# Changes to an antibody Fv against a Nocardia DUF4280 protein

The target was a DUF4280 domain-containing protein from Nocardia: MAKVLVASARLSCGPVPPHGPITVTATAALTVDGNPVLVVADFARAVLACGVQPPSKPCTKLLPFTAGVSTVLTVGGQPVVLASAVAQTDATAANGGAFTVTAPGQTILDSK

The starting Fv, numbered sequentially along each chain: VH: QVQLVQSGAEVKKPGASVKVSCKGSGYTFTDDFMHWVRQAPGQRLEWIGEIYPKYGITKYNQKFKGRVTLTVDISASTAYMELSSLRSEDTAVYYCARHSAKKTEDKPKVIWGQGTLVTVSS VL: DVVMTQSPLSLPVTPGEPASISCRSSQSLVDDDGYNWLNWYLQKPGQSPQLLIYGASNRASGVPDRFSGSGSGTDFTLKISRVEAEDVGVYYCMQSDDSPPTFGQGTKVEIK

Folding the sequences together gives this model.
Amino acid sequence: MAKVLVASARLSCGPVPPHGPITVTATAALTVDGNPVLVVADFARAVLACGVQPPSKPCTKLLPFTAGVSTVLTVGGQPVVLASAVAQTDATAANGGAFTVTAPGQTILDSK
Amino acid sequence: QVQLVQSGAEVKKPGASVKVSCKGSGYTFTDDFMHWVRQAPGQRLEWIGEIYPKYGITKYNQKFKGRVTLTVDISASTAYMELSSLRSEDTAVYYCARHSAKKTEDKPKVIWGQGTLVTVSS
Amino acid sequence: DVVMTQSPLSLPVTPGEPASISCRSSQSLVDDDGYNWLNWYLQKPGQSPQLLIYGASNRASGVPDRFSGSGSGTDFTLKISRVEAEDVGVYYCMQSDDSPPTFGQGTKVEIK
């Protein structure tokens, strides 16, 4: 059981600076306290604002989730994404990228 | 002025270990990625690994798995590369190189140490 | 590992003439933002390497404008519009798109 992510979630491309925020636009009609839930497809257009400096490669995209998508809750045929979600980024630096949830955006709805 | 100064040349026997130091000055030591690269005689440059000194986070070339350890002493502004179980193939010049971890508006600048010759001979 | 292949491996040049070095990678180096993770280094005799070009075409700090880089994906070129005596040394292409970063064989540029 983990919290469902909603549009107001705080997401990052890594656990420590200089990693930066991930912005995701929600498409689902299902809301929790007026906040739309995030589904897997929403992350295909995620915007990463990584602060890692070249020549080390910063995070530019999120790789597919390997865990933490709901097995029971879908919206429009898309699984919702949970606070337990695991994904890597395309960064090559020692401070390598990992999808990081600092706040799920709501406290009411859990899923498996 | 940003500088990286490495420890002097070393001669080692097979099976020994070597620890090369790289002292930085002229910048905030913890705000960079520190890389280690080697060049064997007549061979191409080869990346060994990197460390992010602020958090002690490392990444290694799988080729050196289990034989290389990167560390830092923040109070001395010094990075270290230790290579164990030395073989004759490890004879090379070893370089440290740094660049800023965080994006700036300036063009990237990579600063290299002068290199340290490690000779492994039986 | 990504294999980087340079051509030629030896390039004797006449001062004042142009020079061109080719680099090919075993996989595409372009990211989702269109940035090519291809760098060029020069190692002058008795010196450590220095960064010349980053992102396939961007000159590093202090690099003269006679150096230019081009290419995308898997094929890249470094050009020197007018070779000077101080340009002798070994030129390496290097990819930082995938871990571990890897270098080409080098191209030795020397005055004939």
């Amino acid at each position: 059981m983990a919290k469902v992510l909603v549009a107001s979630a705080r997401l990052s491309c890594g656990p420590v600076p200089p990693h930066g925020p991930i912005t995701v636009t929600a498409t689902a009609a299902l809301t929790v306290d007026g906040n739309p839930v995030l589904v897997v497809a929403d992350f295909a257009r995620a915007v990463l604002a990584c602060g890692v400096q070249p020549p080390s490669k910063p995070c530019t995209k999120l790789l597919p989730f390997t865990a933490g998508v709901s097995t029971v809750l879908t919206v429009g045929g898309q699984p919702v994404v949970l606070a337990s979600a695991v994904a890597q980024t395309d960064a090559t630096a020692a401070n390598g990228g990992a999808f990081t949830v600092t706040a799920p955006g709501q406290t009411i709805l859990d899923s498996k | 002025q940003v500088q990286l100064v490495q420890s002097g040349a070393e001669v080692k026997k097979p099976g020994a270990s070597v620890k090369v130091s790289c002292k930085g000055s002229g910048y905030t030591f913890t705000d960079d990625f520190m890389h280690w690269v080697r060049q064997a005689p007549g061979q191409r440059l080869e990346w060994i690994g990197e460390i992010y000194p602020k958090y002690g986070i490392t990444k290694y070339n799988q080729k050196f798995k289990g034989r290389v350890t990167l560390t830092v002493d923040i109070s001395a502004s010094t990075a270290y590369m230790e290579l164990s179980s030395l073989r004759s193939e490890d004879t090379a010049v070893y370089y440290c190189a740094r660049h800023s971890a965080k994006k700036t508006e300036d063009k990237p600048k990579v600063i290299w140490g002068q290199g340290t010759l490690v000779t492994v001979s039986s | 590992d990504v294999v980087m292949t340079q051509s030629p491996l030896s390039l004797p040049v006449t001062p004042g003439e142009p020079a061109s070095i080719s680099c090919r990678s075993s996989q595409s180096l372009v990211d989702d933002d269109g940035y090519n993770w291809l760098n060029w280094y020069l190692q002058k005799p008795g010196q450590s390497p220095q960064l010349l070009i980053y992102g396939a075409s961007n000159r590093a700090s202090g690099v003269p404008d006679r150096f230019s880089g081009s290419g995308s994906g898997t094929d890249f070129t470094l050009k020197i519009s007018r070779v000077e005596a101080e340009d002798v040394g070994v030129y390496y292409c290097m990819q930082s798109d995938d871990s571990p970063p890897t270098f080409g064989q080098g191209t030795k540029v020397e005055i004939k």

Every structure and outcome here was a computed prediction, not a laboratory measurement.

## Step 1

Heavy-chain S100P changed a serine that grazed target Q53, and light-chain W37Y a tryptophan lying across target P54, S56, K57 and P58. With both, the Fv was predicted to grip better, and it became the working design.

The proline settled against Q53, while the tyrosine kept only K57 and P58. Light-chain Y35 picked up target P54, and heavy-chain P108 met target Q53 and P55. Proline may have steadied CDR-H3, or the smaller ring may have let its neighbours close in.

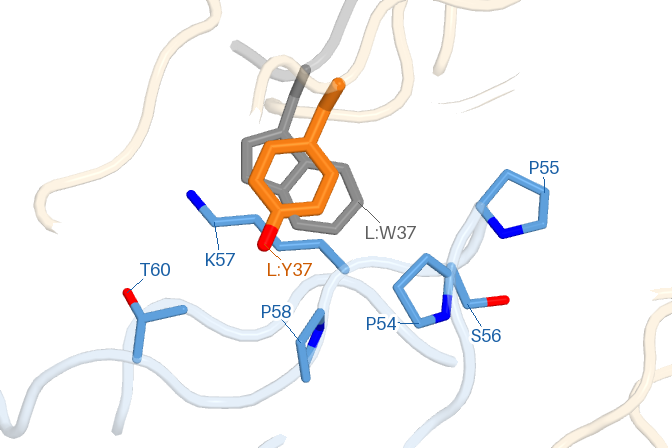
Light-chain W37Y beside target P54 to P58 and T60, with the old side chain gray, the new one orange and target residues blue. In every panel, a dashed line is a polar contact in that particular model; only those that persist from model to model count as bonds in the text.

## Step 2

Heavy-chain H99W replaced a histidine brushing target P55 and S56, and light-chain S96Y a serine hydrogen-bonded to the P55 backbone. When these were applied, modelled binding weakened sharply, and neither was kept.

The Fv could no longer be placed reliably. Two larger rings near the same target proline may have overcrowded it.

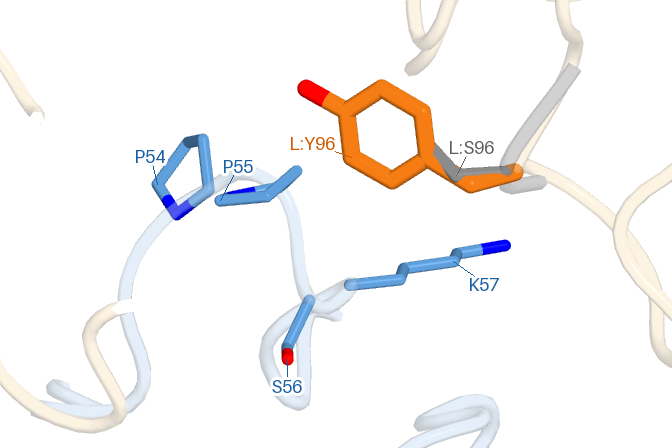
Light-chain S96Y with target P54 to K57.

## Step 3

Heavy-chain E50V removed a glutamate that touched target A93 and A94 and bonded to the A94 backbone. Heavy-chain K103W replaced a lysine that lay against target Q53 and paired backbones with target G51. Predicted binding fell steeply, so the working design stood.

No trustworthy pose emerged to explain why, although valine could not have made the glutamate's hydrogen bond.

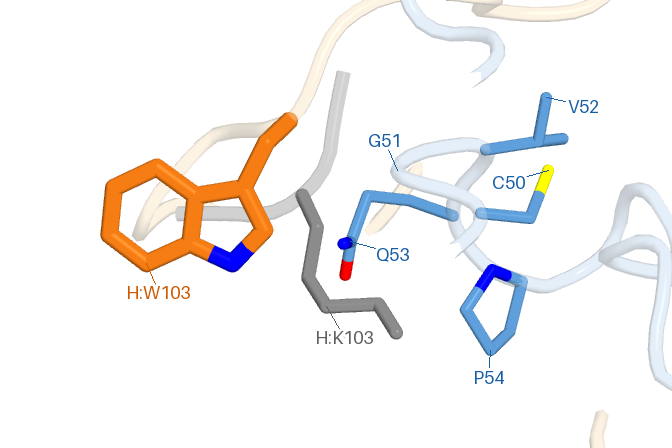
Heavy-chain K103W with target C50 to P54.

## Step 4

Heavy-chain H99Y changed the histidine skimming target P55 and S56, and light-chain S99T a serine resting on target T92. The computed effect on binding was favorable, and both were carried forward.

The tyrosine packed against P55, the threonine only grazed T92, and heavy-chain K59 gained a hydrogen bond to the target A93 backbone. Aromatic rings sit well against proline, which made tyrosine the likelier contributor, though it was not tested alone.

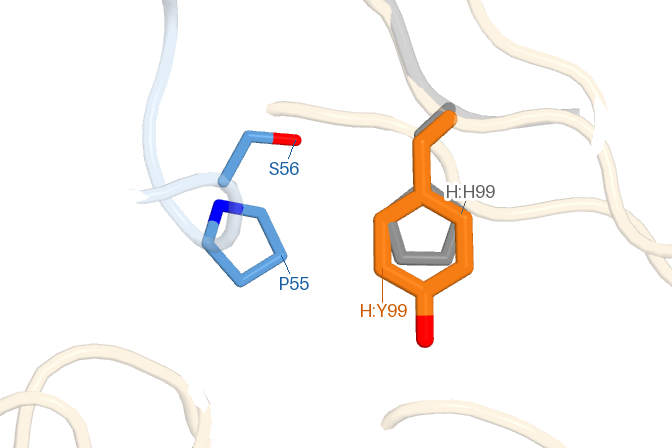
Heavy-chain H99Y with target P55 and S56.

## Step 5

Heavy-chain F33H altered a ring seated among target S56, A93, A94 and N95, and light-chain D98H an aspartate at the edge of target T92. In predicted binding, the working design held a wide advantage and was retained.

Heavy-chain H33 lost A94 and only brushed the other three, while light-chain H98 stayed peripheral. A smaller, more polar ring probably filled the space between the two target loops poorly.

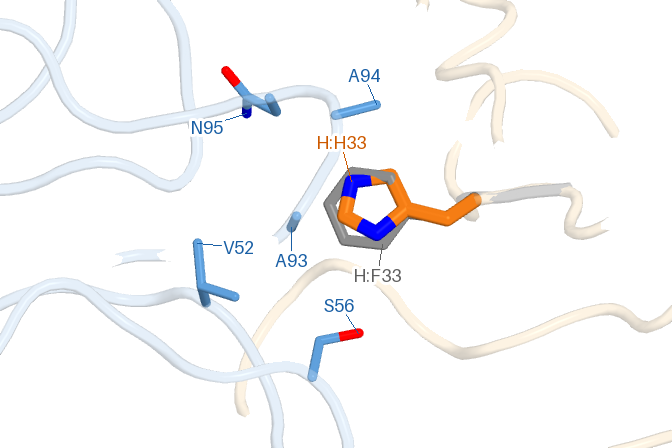
Heavy-chain F33H with target V52, S56 and A93 to N95.

## Step 6

Heavy-chain K103Q came with light-chain D98S. The lysine ran along target G51, V52 and Q53, bonding to the backbones of target C50 and G51; the aspartate grazed target T92. This variant was expected to grip far worse and was dropped.

The glutamine kept only Q53, and neighbouring heavy-chain T104 lost its backbone hydrogen bond to that residue. The serine still grazed T92, so a loosened CDR-H3 seemed the likelier cause.

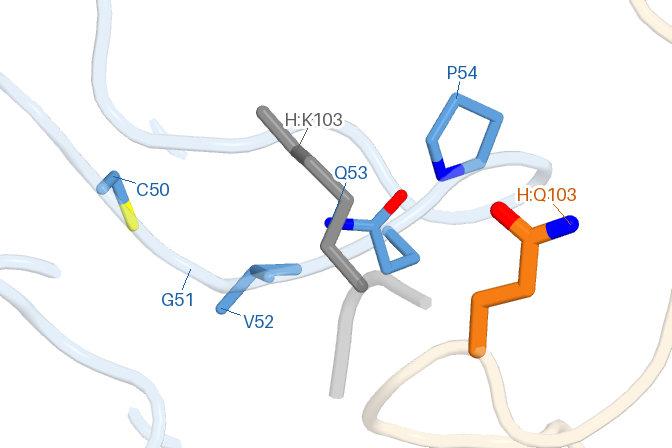
Heavy-chain K103Q with target C50 to P54.

## Step 7

Light-chain D33N changed a residue with no lasting target contact, and light-chain T99L a threonine that scarcely reached target T92. With these applied, predicted binding strengthened, and both entered the working design.

The leucine packed against T92, while the asparagine stayed off the interface. Heavy-chain Y52 and I57 also gained target V16. The longer nonpolar side chain plausibly reached the T92 methyl group, though removing the aspartate's charge could also have helped.

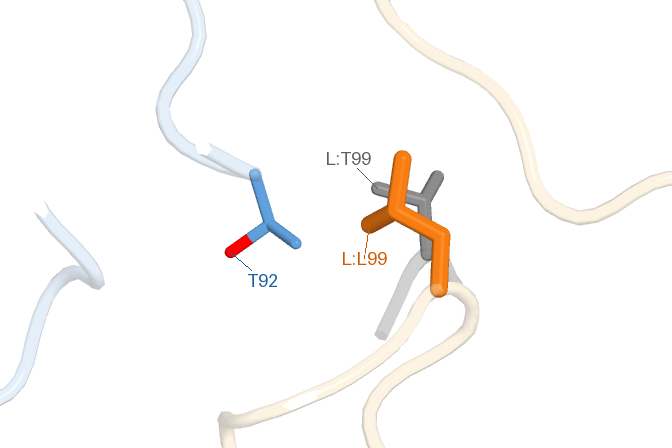
Light-chain T99L with target T92.

## Step 8

Heavy-chain K103N replaced the lysine contacting target G51, V52 and Q53, and light-chain D97Q an aspartate salt-bridged to target K57. The prediction had binding far down, and the pair was set aside.

The asparagine held Q53 but lost V52 and the backbone pairing with G51. The glutamine still hydrogen-bonded to K57, without a complementary charge. Either loss could have accounted for the fall.

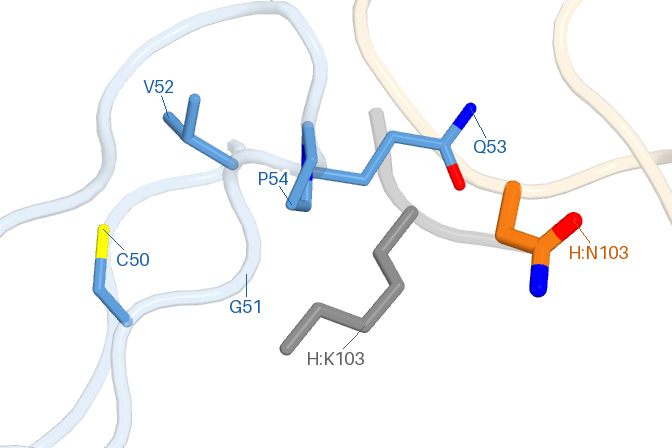
Heavy-chain K103N with target C50 to P54.

## Step 9

Heavy-chain Y52I removed a tyrosine that touched target V16, P17 and N95 and bonded to the P17 backbone. Heavy-chain P108G removed a proline resting on target Q53 and P55. The modelled effect on binding was strongly detrimental, and neither was adopted.

The pose was too uncertain to read. Isoleucine lacks the ring and hydroxyl, and glycine makes loops more mobile, so both were plausible causes.

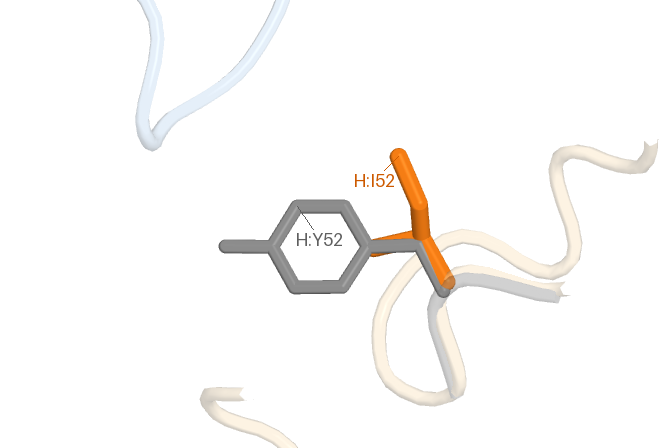
Heavy-chain Y52I, with the old binder laid onto the new pose and no target residue close enough to draw.

## Step 10

Heavy-chain K102D reversed the charge of a lysine lying on target P18, while light-chain Y37W restored tryptophan where tyrosine touched target K57 and P58. The predicted advantage went heavily to the working design, which stayed.

The aspartate still met P18, and the tryptophan regained target P54 and S56. However, heavy-chain Y52 and Y55 lost packing against target P17. The charge or the larger ring may have unsettled the fit elsewhere; the local contacts did not explain the drop.

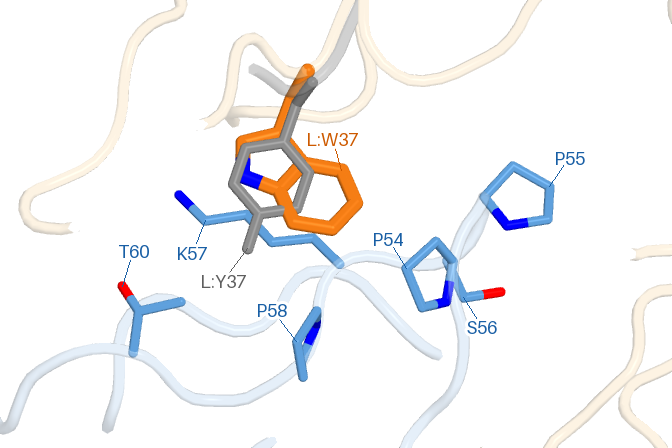
Light-chain Y37W with target P54 to P58 and T60.

## Step 11

Heavy-chain K102Q and K103M neutralized adjacent lysines, the first on target P18 and the second along target G51 to Q53. The Fv was predicted to grip much worse, so both lysines remained.

The glutamine merely skimmed P18 and Q53, the methionine skimmed Q53, and the G51 backbone pairing disappeared. Methionine nearly matches lysine in length, which suggested that charge, as well as reach, helped to seat this loop.

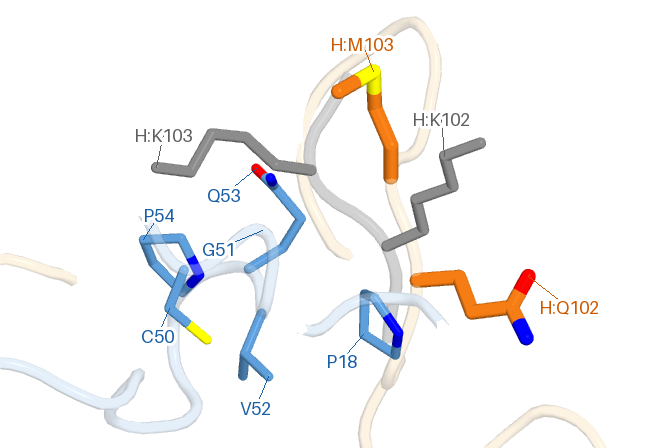
Heavy-chain K102Q and K103M with target P18 and C50 to P54.

## Step 12

Heavy-chain K59W replaced a lysine that bonded to the target T92 and A93 backbones and lay against A93 and A94. Light-chain D98L changed the aspartate grazing T92. Once these were applied, computed binding weakened, though less severely than in the preceding step, and neither was kept.

The tryptophan found target T92, N95 and G96 but made neither hydrogen bond, and the leucine remained marginal. The new packing apparently did not repay the lost polar contacts.

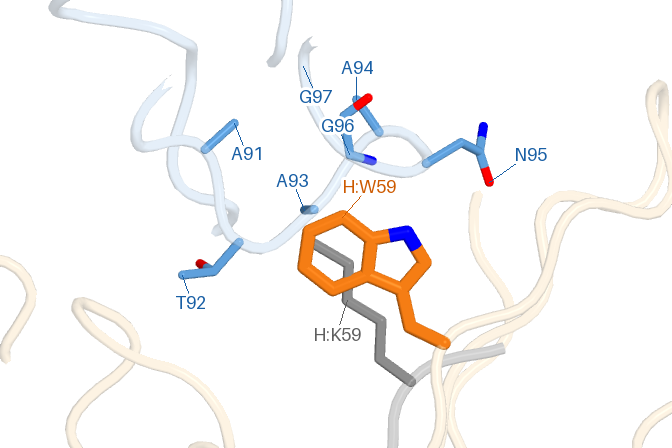
Heavy-chain K59W with target A91 to G97.

## Step 13

Heavy-chain Y99D changed the tyrosine on target P55, and light-chain Y54V a framework tyrosine brushing target P54 and P55. Predicted binding was down by a large margin, leaving the working design unchanged.

The aspartate still touched P55 and added a hydrogen bond to target S56, while the valine packed against both prolines. These contacts did not explain the result. Burying a charge in place of a ring may have been costly, and heavy-chain K59 also lost its bond to target T92.

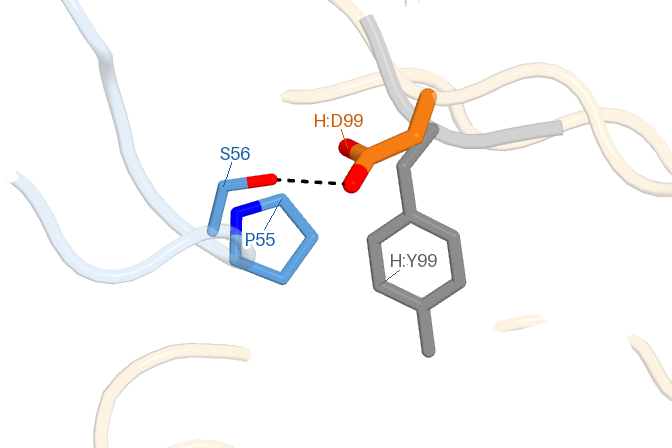
Heavy-chain Y99D with target P55 and S56.

## Step 14

Heavy-chain F33N replaced the ring against target S56 and A93 to N95, and heavy-chain E50T the glutamate bonded to the A94 backbone. Modelled binding favored the working design by far, and it was retained.

The asparagine kept only A94, the threonine made no stable contact, and the Fv shifted, breaking the bond from heavy-chain Y52 to target P17. Together, the original residues probably set the binder's position on the A94 loop.

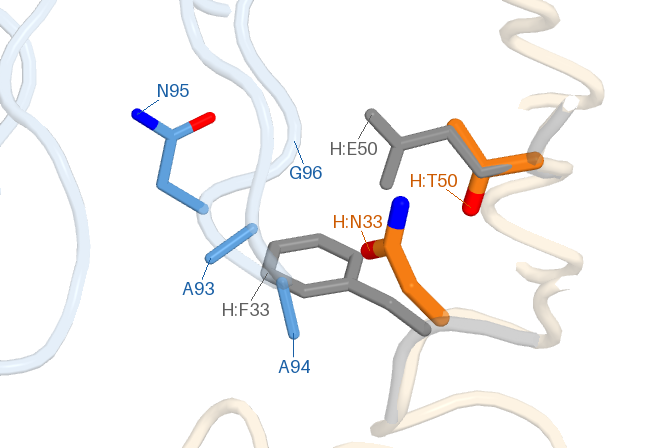
Heavy-chain F33N and E50T near target A93 to G96, with the old binder laid onto the new pose.

## The final design

The best design came from step 7: VH: QVQLVQSGAEVKKPGASVKVSCKGSGYTFTDDFMHWVRQAPGQRLEWIGEIYPKYGITKYNQKFKGRVTLTVDISASTAYMELSSLRSEDTAVYYCARYPAKKTEDKPKVIWGQGTLVTVSS VL: DVVMTQSPLSLPVTPGEPASISCRSSQSLVDDNGYNYLNWYLQKPGQSPQLLIYGASNRASGVPDRFSGSGSGTDFTLKISRVEAEDVGVYYCMQSDDLPPTFGQGTKVEIK

It carried heavy-chain H99Y and S100P with light-chain D33N, W37Y and S99L, the last by way of threonine. It was predicted to bind far better than the start, with a confidently modelled interface.

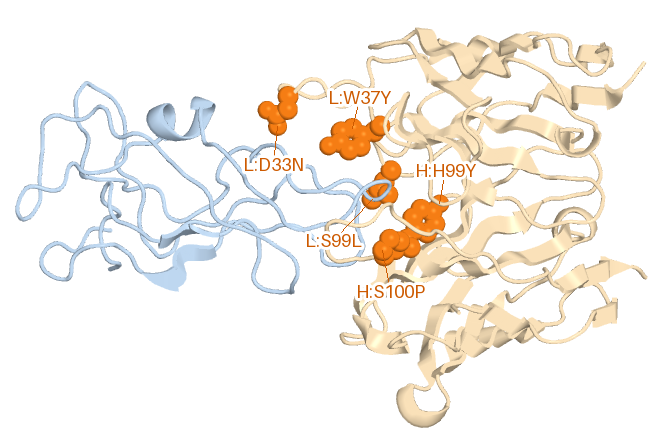
The final complex, with the target pale blue, the binder pale orange and side chains differing from the start as orange spheres.

## What the target wanted

The predictions favored a binder spanning three target loops rich in proline, small residues and accessible backbone. Because changes came in pairs, each preference below remained an inference.

Along target G51 to P58, they favored lysine at heavy-chain 103, where all four replacements accompanied large losses, with tyrosine at heavy-chain 99 and prolines at 100 and 108 for packing. On the light chain, they favored tyrosine at 37, a small hydrogen-bonding serine at 96 and an acidic residue at 97 opposite target K57.

Target T92 to N95 suited phenylalanine at heavy-chain 33, backbone hydrogen bonds from heavy-chain E50 and K59, and nonpolar leucine at light-chain 99. Target V16 to P18 was covered by the rings of heavy-chain Y52 and Y55, together with heavy-chain I57 and K102.

The predictions disfavored removing the charges at heavy-chain 102 and 103, giving up the aromatics at heavy-chain 33, 52 and 99, crowding target P55, and trading backbone hydrogen bonds for bulk.